The target is eukaryotic translation initiation factor 1.

Target sequence: AGALANGAYPFADASKGDDLLPAGTEDYIHIRIQQRNGRKTLTTVQGIADDYDKKKLVKAFKKKFACNGTVIEHPEYGEVIQLQGDQRKNICQFLVEIGLAKDDQLKVHGF

Starting antibody Fv, with heavy (HC) and light (LC) chains each numbered sequentially: VH: QVQLVQSGAEVKKPGSSVKVSCKASGGNFSDSSMHWVRQAPGQGLEWIGRILVEFGGTNYNQKFKGRATITADKSTSTAYMELSSLRSEDTAVYYCARRDYLSEVSAFYWGQGTLVTVSS VL: QIQLTQSPSSLSASVGDRVTITCSASSSISKIYWYQQKPGKAPKAWIYYTSKLASGVPSRFSGSGSGTDYTLTISSLQPEDFATYYCQQNDGIPSTFGGGTKVEIK

Predicted complex (target, then binder):
């Protein structure tokens, strides 16, 4: 069993427990761009905690950034926010402004 | 002008729970974070946690995680903090504090405090 | 967790004195908040964003600092300034307060 945090995670495999993230694991909000069909850019936001209302966040993003967006279900990551266009800078600024995240909690990919 | 009015003092037995309310007026309650802070007699200020009113998400001081629950009701402009499994050391004045994060004046505004006394 | 250390923990000064209270953070923060609390009352916002005075705060109060070191200064102490002053950081989780500085008038 593998560790998913700064500390080792013991998992039961004959005699050990499952790997769980220990206290102190760095949990980032990941902001990525992707292209569909090679031309359109989408921005995804992964890792916002489950107790936030992601539908309301999407509504706020759509209004403030003047873009389309939705919440999608990702096979590995669960609920992920998807926005049309390259919204990486706008998302970071907004999440810090409202106090949801600090700059060092945001990991921006594709720069 | 932002005003916060908290529920009245409470006397509780060890092992029970308390739920303190904080009714807000002025400003845009939806565009605020609501924080809870306590002050034991003769002691300093201790942050319990906060909620983002519009988006629902919470953060807690690890000391209180599992015992504290912070909620907000936009329809009544009221935030709540519930503390369970009370002990005598939970005796304190509990304050709500509001930050309007989109306002030019992004200071914290405080309620009057609610004394919670935990005694057998 | 970011710890805030206030100094001094208490002080006694005469009306008209210049008073300086310091707040030191265990790691760099972007801004500090200051509160005045009188006995039996809730804290009041006093200085926000390091140097901006809250509504109704007399101009004899000022705040400054950056990084880990922040100060609150009273240029000419008045009898109504008797109170405990707290600093707060809200950069990290948990948000934390300094231990307070009790200001007494001689």
């Amino acid at each position: 069993a593998g560790a998913l945090a700064n500390g080792a995670y013991p998992f039961a495999d004959a005699s050990k427990g499952d790997d769980l993230l220990p206290a102190g694991t760095e949990d980032y909000i990941h902001i990525r761009i992707q292209q569909r069909n090679g031309r359109k850019t989408l921005t995804t936001v992964q890792g916002i905690a489950d107790d936030y209302d992601k539908k309301k966040l999407v509504k706020a993003f759509k209004k403030k950034f003047a873009c389309n967006g939705t919440v999608i279900e990702h096979p590995e990551y669960g609920e992920v926010i998807q926005l049309q266009g390259d919204q990486r800078k706008n998302i970071c600024q907004f999440l810090v402004e409202i106090g949801l995240a600090k700059d060092d909690q945001l990991k921006v990919h594709g720069f | 002008q932002v005003q916060l009015v908290q529920s009245g003092a409470e006397v509780k037995k060890p092992g029970s729970s308390v739920k303190v309310s904080c009714k807000a007026s002025g400003g845009n309650f939806s565009d605020s974070s609501m924080h809870w802070v306590r002050q034991a007699p003769g002691q300093g200020l201790e942050w319990i946690g906060r909620i983002l009113v519009e988006f629902g998400g919470t953060n807690y001081n690890q000391k209180f995680k599992g015992r504290a629950t912070i909620t907000a009701d936009k329809s009544t402009s009221t935030a709540y903090m519930e503390l369970s499994s009370l002990r005598s050391e939970d005796t304190a004045v509990y304050y709500c504090a509001r930050r309007d994060y989109l306002s030019e004046v992004s200071a914290f505004y405080w309620g009057q405090g609610t004394l919670v006394t935990v005694s057998s | 967790q970011i710890q805030l250390t206030q100094s001094p923990s208490s002080l006694s000064a005469s009306v008209g004195d210049r008073v300086t209270i310091t707040c030191s953070a265990s790691s760099s923060i972007s801004k500090i908040y200051w509160y005045q609390q009188k006995p039996g009352k809730a804290p009041k916002a006093w200085i926000y964003y390091t140097s901006k005075l809250a509504s109704g705060v007399p101009s004899r109060f000022s705040g400054s600092g950056s990084g880990t070191d922040y100060t609150l200064t009273i240029s000419s102490l008045q009898p109504e300034d008797f109170a405990t002053y707290y600093c707060q950081q809200n950069d990290g989780i948990p948000s934390t307060f300094g231990g307070g500085t009790k200001v007494e008038i001689k």

All structures and outcomes described here were computed, and none has been checked by experiment.

## Design 1

With HC G56P + LC D91T, predicted binding was far weaker than for the starting antibody, our first reference. HC G56 in CDR-H2 had only grazed target D51, as LC D91 in CDR-L3 had target K102. The variant could not be placed reliably. Proline may have distorted CDR-H2, but the substitutions were not tested separately.

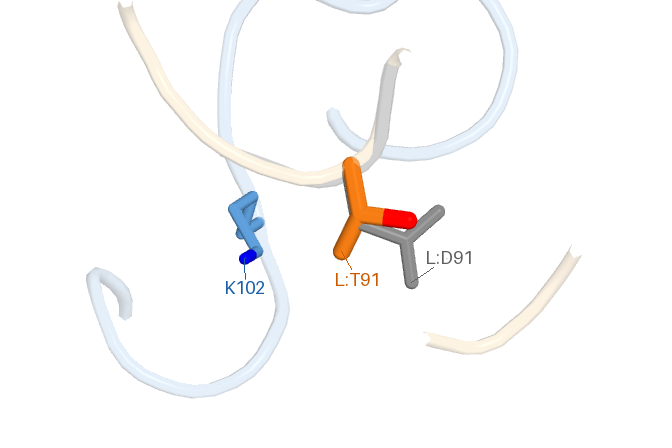
LC D91T near target K102, overlaid on the reference pose, with the old side chain gray, the new one orange and target residues blue. In every panel, a dashed line is a polar contact in that particular model; only those that persist from model to model count as bonds in the text.

## Design 2

HC R50S sent computed binding sharply down. This CDR-H2 arginine had hydrogen-bonded to target Y52 and the backbone of target G99, and without it no convincing complex emerged. Serine is probably too short to reach those partners.

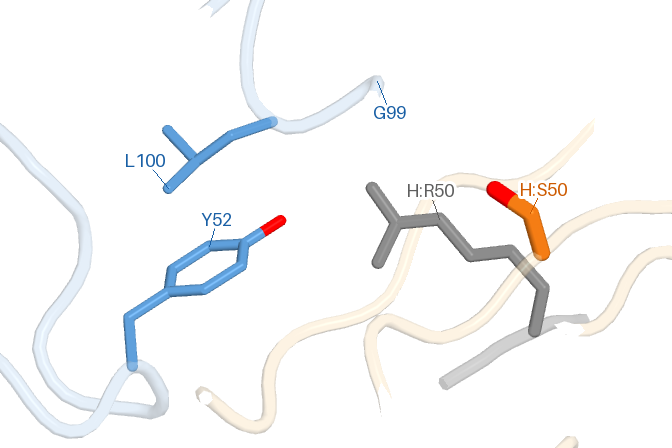
HC R50S with target Y52, G99 and L100.

## Design 3

HC T58A + HC L102Y strengthened the modelled interaction, and this became the reference. Alanine gave up the threonine's hydrogen bonds to target D51. In CDR-H3, however, where leucine had only brushed target E97, tyrosine lay against both F94 and E97. The broader aromatic surface plausibly outweighed the lost bonds, though neither substitution was isolated.

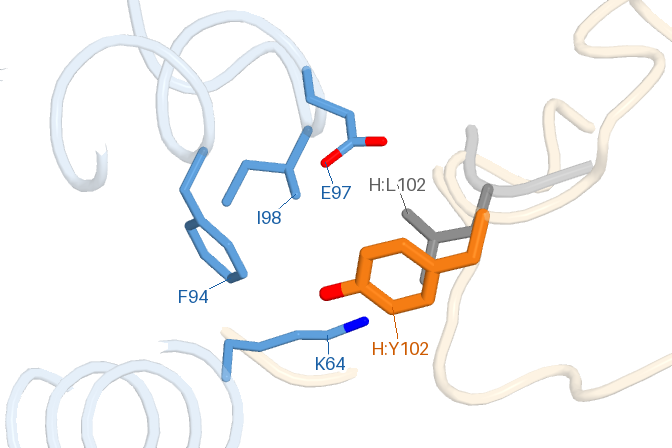
HC L102Y with target K64, F94, E97 and I98.

## Design 4

Predicted binding was weaker with HC G56R. Glycine had made glancing contact with target D51 and Y52, whereas arginine formed a salt bridge with D53. HC E54 exchanged packing for a salt bridge with target K56, and the backbone hydrogen bond to target D51 passed from HC G57 to HC A58. HC Y102 also left target F94. The new charge pairs apparently did not repay this rearrangement.

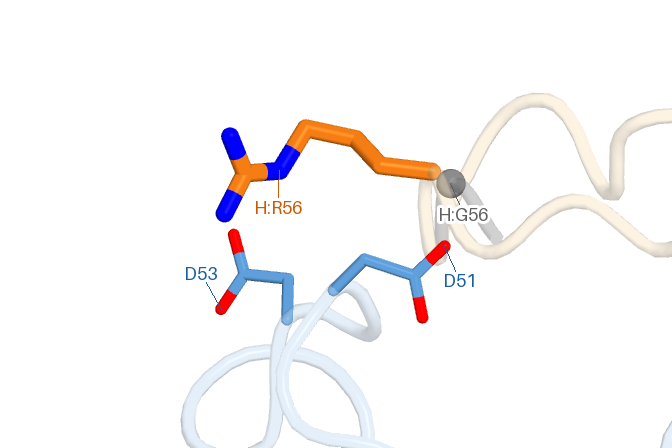
HC G56R beside target D51 and D53.

## Design 5

After HC F55W + HC G56E, computed binding fell steeply. HC F55 had nestled among target K56, L57, A60, F94 and I98, its backbone hydrogen-bonded to that of D53. The variant had no dependable placement. Tryptophan may be too bulky for that pocket, and glutamate would crowd the acidic target D51 and D53, so either could be responsible.

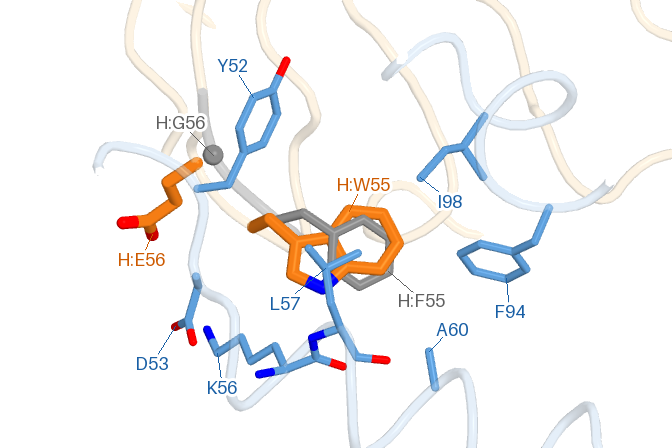
HC F55W + HC G56E overlaid on the reference pose, with target D53, K56, L57, F94 and I98.

## Design 6

The modelled interaction got weaker with HC G56Y + HC R99N. Tyrosine found packing against target D53, but HC G57 lost its backbone bond to target D51, just as with HC G56R. In CDR-H3, HC R99 had hydrogen-bonded to the backbone of target E97, while the shorter asparagine made no lasting contact. Both losses may have mattered.

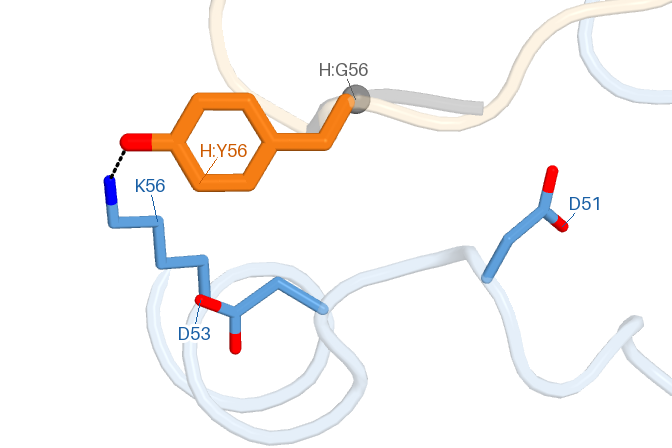
HC G56Y with target D51, D53 and K56.

## Design 7

HC F55L + HC G57N made predicted binding much weaker and left the binding mode unresolved. Both original residues had bonded to the target's main chain, at D53 and D51 respectively. Leucine is hydrophobic but lacks phenylalanine's flat ring, and asparagine may fit poorly where glycine approached so closely.

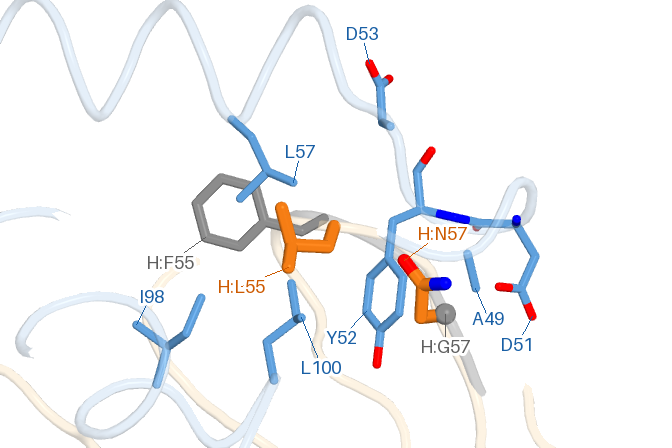
HC F55L + HC G57N overlaid on the reference pose, with target D51, Y52, D53, L57 and I98.

## Design 8

Computed binding dropped a long way with HC E54D + HC F55Y. HC E54 had rested against target K56, beside the phenylalanine's pocket. With no trustworthy structure for the variant, the reasons are conjecture: aspartate has less reach, and tyrosine would bring a hydroxyl into largely nonpolar surroundings.

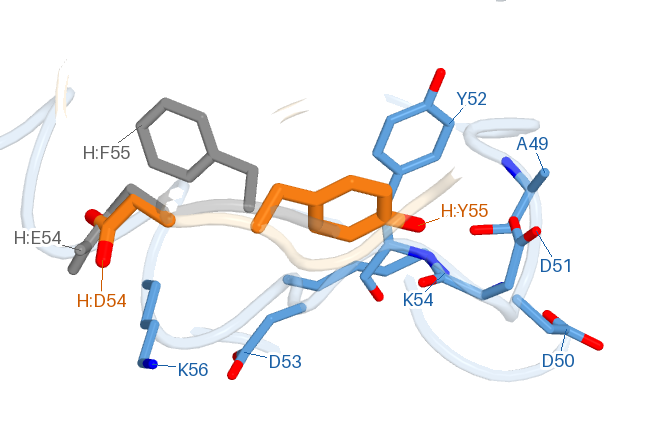
HC E54D + HC F55Y overlaid on the reference pose, with target D51, Y52, D53 and K56.

## Design 9

HC R50F + HC G56Q weakened the modelled interaction. The antibody shifted, so that arginine's hydrogen bonds to target Y52 and G99 gave way to phenylalanine packing against V96, K102 and D103, while glutamine skimmed target Q93 and E97. HC E54 lost target K56, and HC G57 its bond to target D51. Together with HC R50S, this suggests that the arginine helps hold CDR-H2 in register.

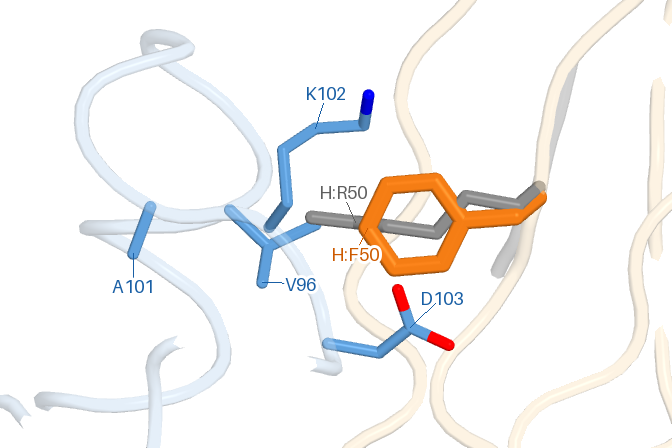
HC R50F with target V96, A101, K102 and D103, the reference overlaid on the new pose.

## Design 10

With LC D91R, computed binding went down. Aspartate's faint contact with target K102 was replaced by a salt bridge to D103, but the antibody moved and HC Y102 came off target F94. Again, a new charge pair seems to have cost more useful packing elsewhere.

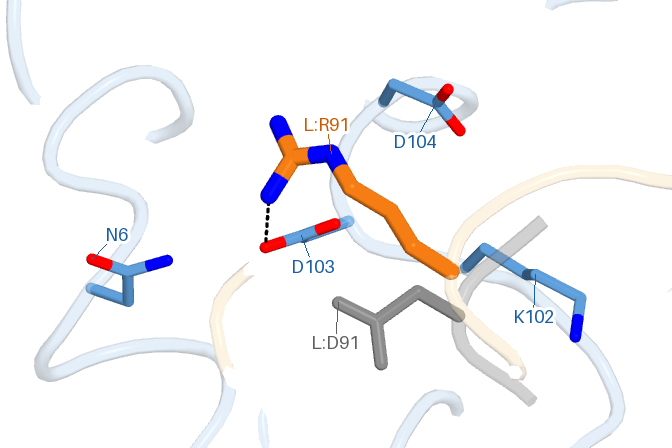
LC D91R with target N6, K102, D103 and D104, the reference overlaid on the new pose.

## Design 11

LC I93P gave stronger predicted binding and was carried forward. Isoleucine had made no persistent contact, whereas proline lightly touched target G99, L100, A101, K102 and Q105. Because proline restricts the backbone, it may have settled CDR-L3 into a shape that suits this surface.

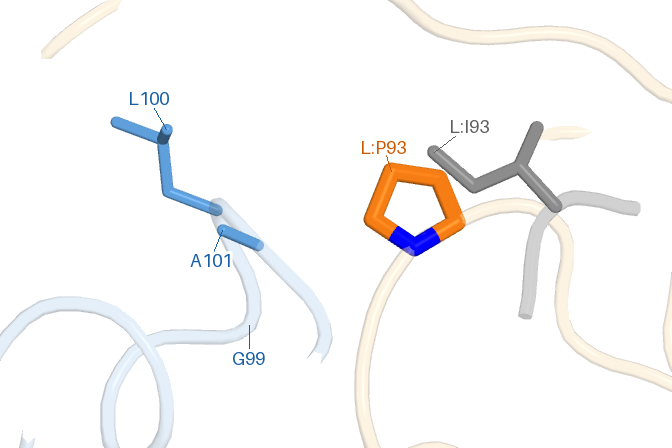
LC I93P with target G99, L100 and A101.

## Design 12

Computed binding went up with LC K52N + LC N90A, and both joined the reference. Neither residue at LC position 52, in CDR-L2, engaged the target steadily. Nor had LC N90, and alanine only just reached target G99. These contacts do not explain the gain or show which substitution produced it.

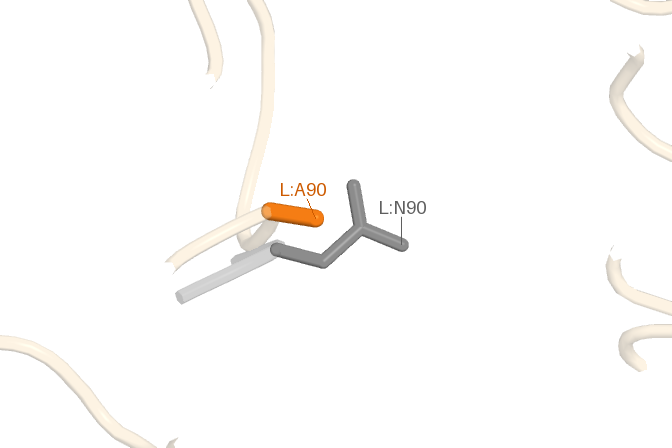
LC N90A, with no target residue close enough to draw.

## Design 13

HC A58T + LC P93I, restoring two starting residues, made the modelled interaction weaker. Threonine regained its hydrogen bonds to target D51, but isoleucine lost proline's light contacts around target G99. HC N59 also lost a hydrogen bond to target Y52, and LC D91 its packing against target K102. Given design 11, removing proline probably contributed, while threonine's own effect remained unknown.

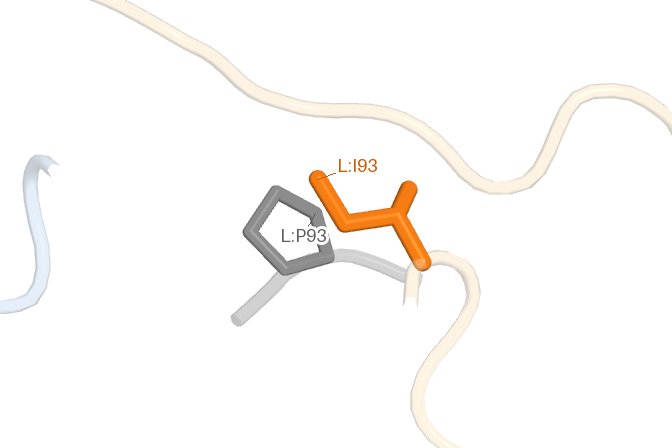
LC P93I, the reference overlaid on the new pose, with no target residue near enough to draw.

## Design 14

Predicted binding was far weaker for HC F55T + LC P94Y, which found no well-defined position on the target. Small, polar threonine could hardly replace the ring against target K56, L57, A60 and I98. LC P94 had only marginal contact with target K102, but may have helped shape CDR-L3.

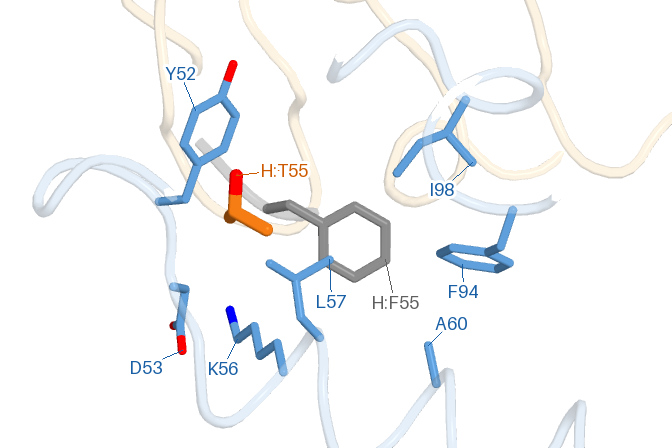
HC F55T overlaid on the reference pose, with target K56, L57, A60, F94 and I98.

## Design 15

HC F55H + LC P94A greatly weakened the modelled interaction, and the arrangement of the complex became uncertain. Histidine keeps a ring, but is probably too polar for target L57 and I98. The proline near target K102 was again removed too, so the causes cannot be separated.

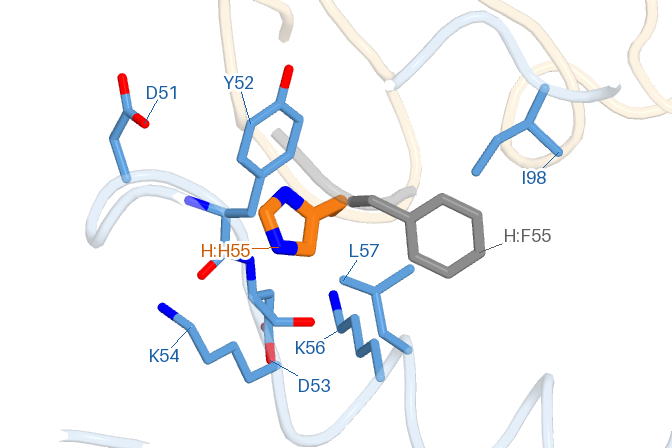
HC F55H overlaid on the reference pose, with target Y52, D53, K56, L57 and I98.

## Design 16

HC F55V alone brought computed binding down sharply. Valine kept the backbone bond to target D53 and sat against Y52, K56 and L57, but no longer reached A60 or I98. Hydrophobicity by itself thus appears insufficient: the side chain probably has to span the pocket.

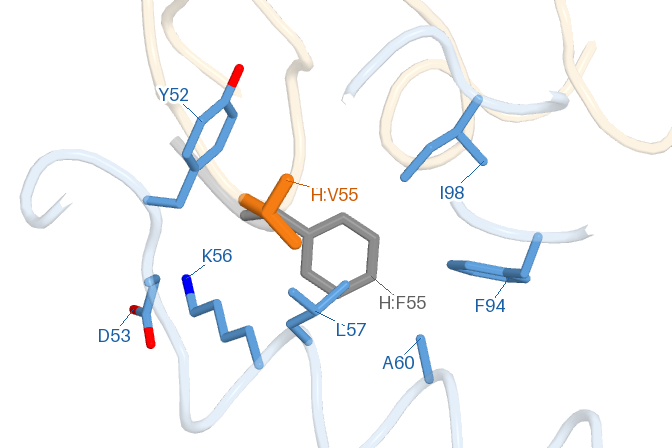
HC F55V with target Y52, D53, K56, L57, A60, F94 and I98.

## Design 17

With HC E54D + HC G57K, predicted binding was much weaker. Glutamate had leaned on target K56 and glycine had bonded to the backbone of target D51, but the variant's contacts could not be established. Lysine might obstruct that close approach, although HC E54D was also present in design 8 and could share the blame.

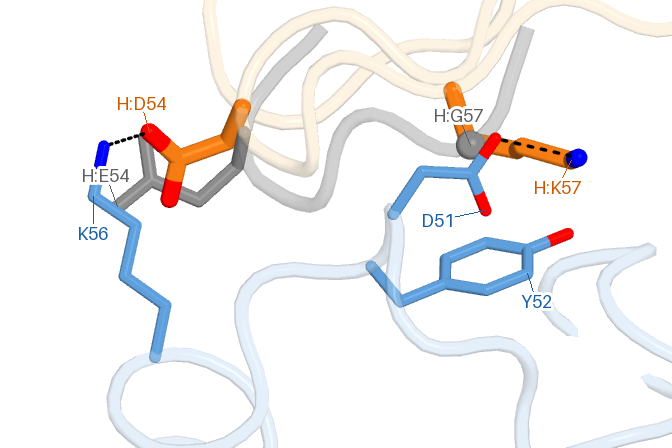
HC E54D + HC G57K with target D51, Y52 and K56.

## The resulting antibody

Design 12 was the best overall, with far stronger predicted binding than the start. It carried HC T58A + HC L102Y + LC K52N + LC N90A + LC I93P.

Final sequence: VH: QVQLVQSGAEVKKPGSSVKVSCKASGGNFSDSSMHWVRQAPGQGLEWIGRILVEFGGANYNQKFKGRATITADKSTSTAYMELSSLRSEDTAVYYCARRDYYSEVSAFYWGQGTLVTVSS VL: QIQLTQSPSSLSASVGDRVTITCSASSSISKIYWYQQKPGKAPKAWIYYTSNLASGVPSRFSGSGSGTDYTLTISSLQPEDFATYYCQQADGPPSTFGGGTKVEIK

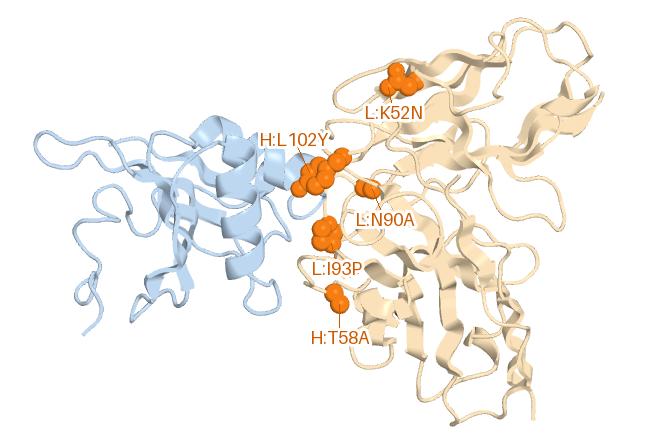
The final complex, with the target pale blue, the antibody pale orange and side chains that differ from the start as orange spheres.

## What the target wants

The predictions favor an interface built around CDR-H2. They call for phenylalanine at HC 55, against the helical target residues K56, L57, A60 and I98, and arginine at HC 50, reaching target Y52 and G99. Glycines at HC 56 and 57 appear to suit the backbone pairing with target D51, although HC 57 was never changed alone. HC L52 and HC E54 add packing, and HC N59 a hydrogen bond.

Around this core, the favored design has aromatic HC Y101 and HC Y102 against target I98 and F94, and the long HC R99 reaching the backbone of target E97. In CDR-L3, the predictions prefer proline to isoleucine at LC 93 and aspartate to arginine at LC 91. They argue against shrinking HC F55, replacing HC R50, crowding the CDR-H2 glycines, or gaining salt bridges at the expense of existing packing and backbone bonds.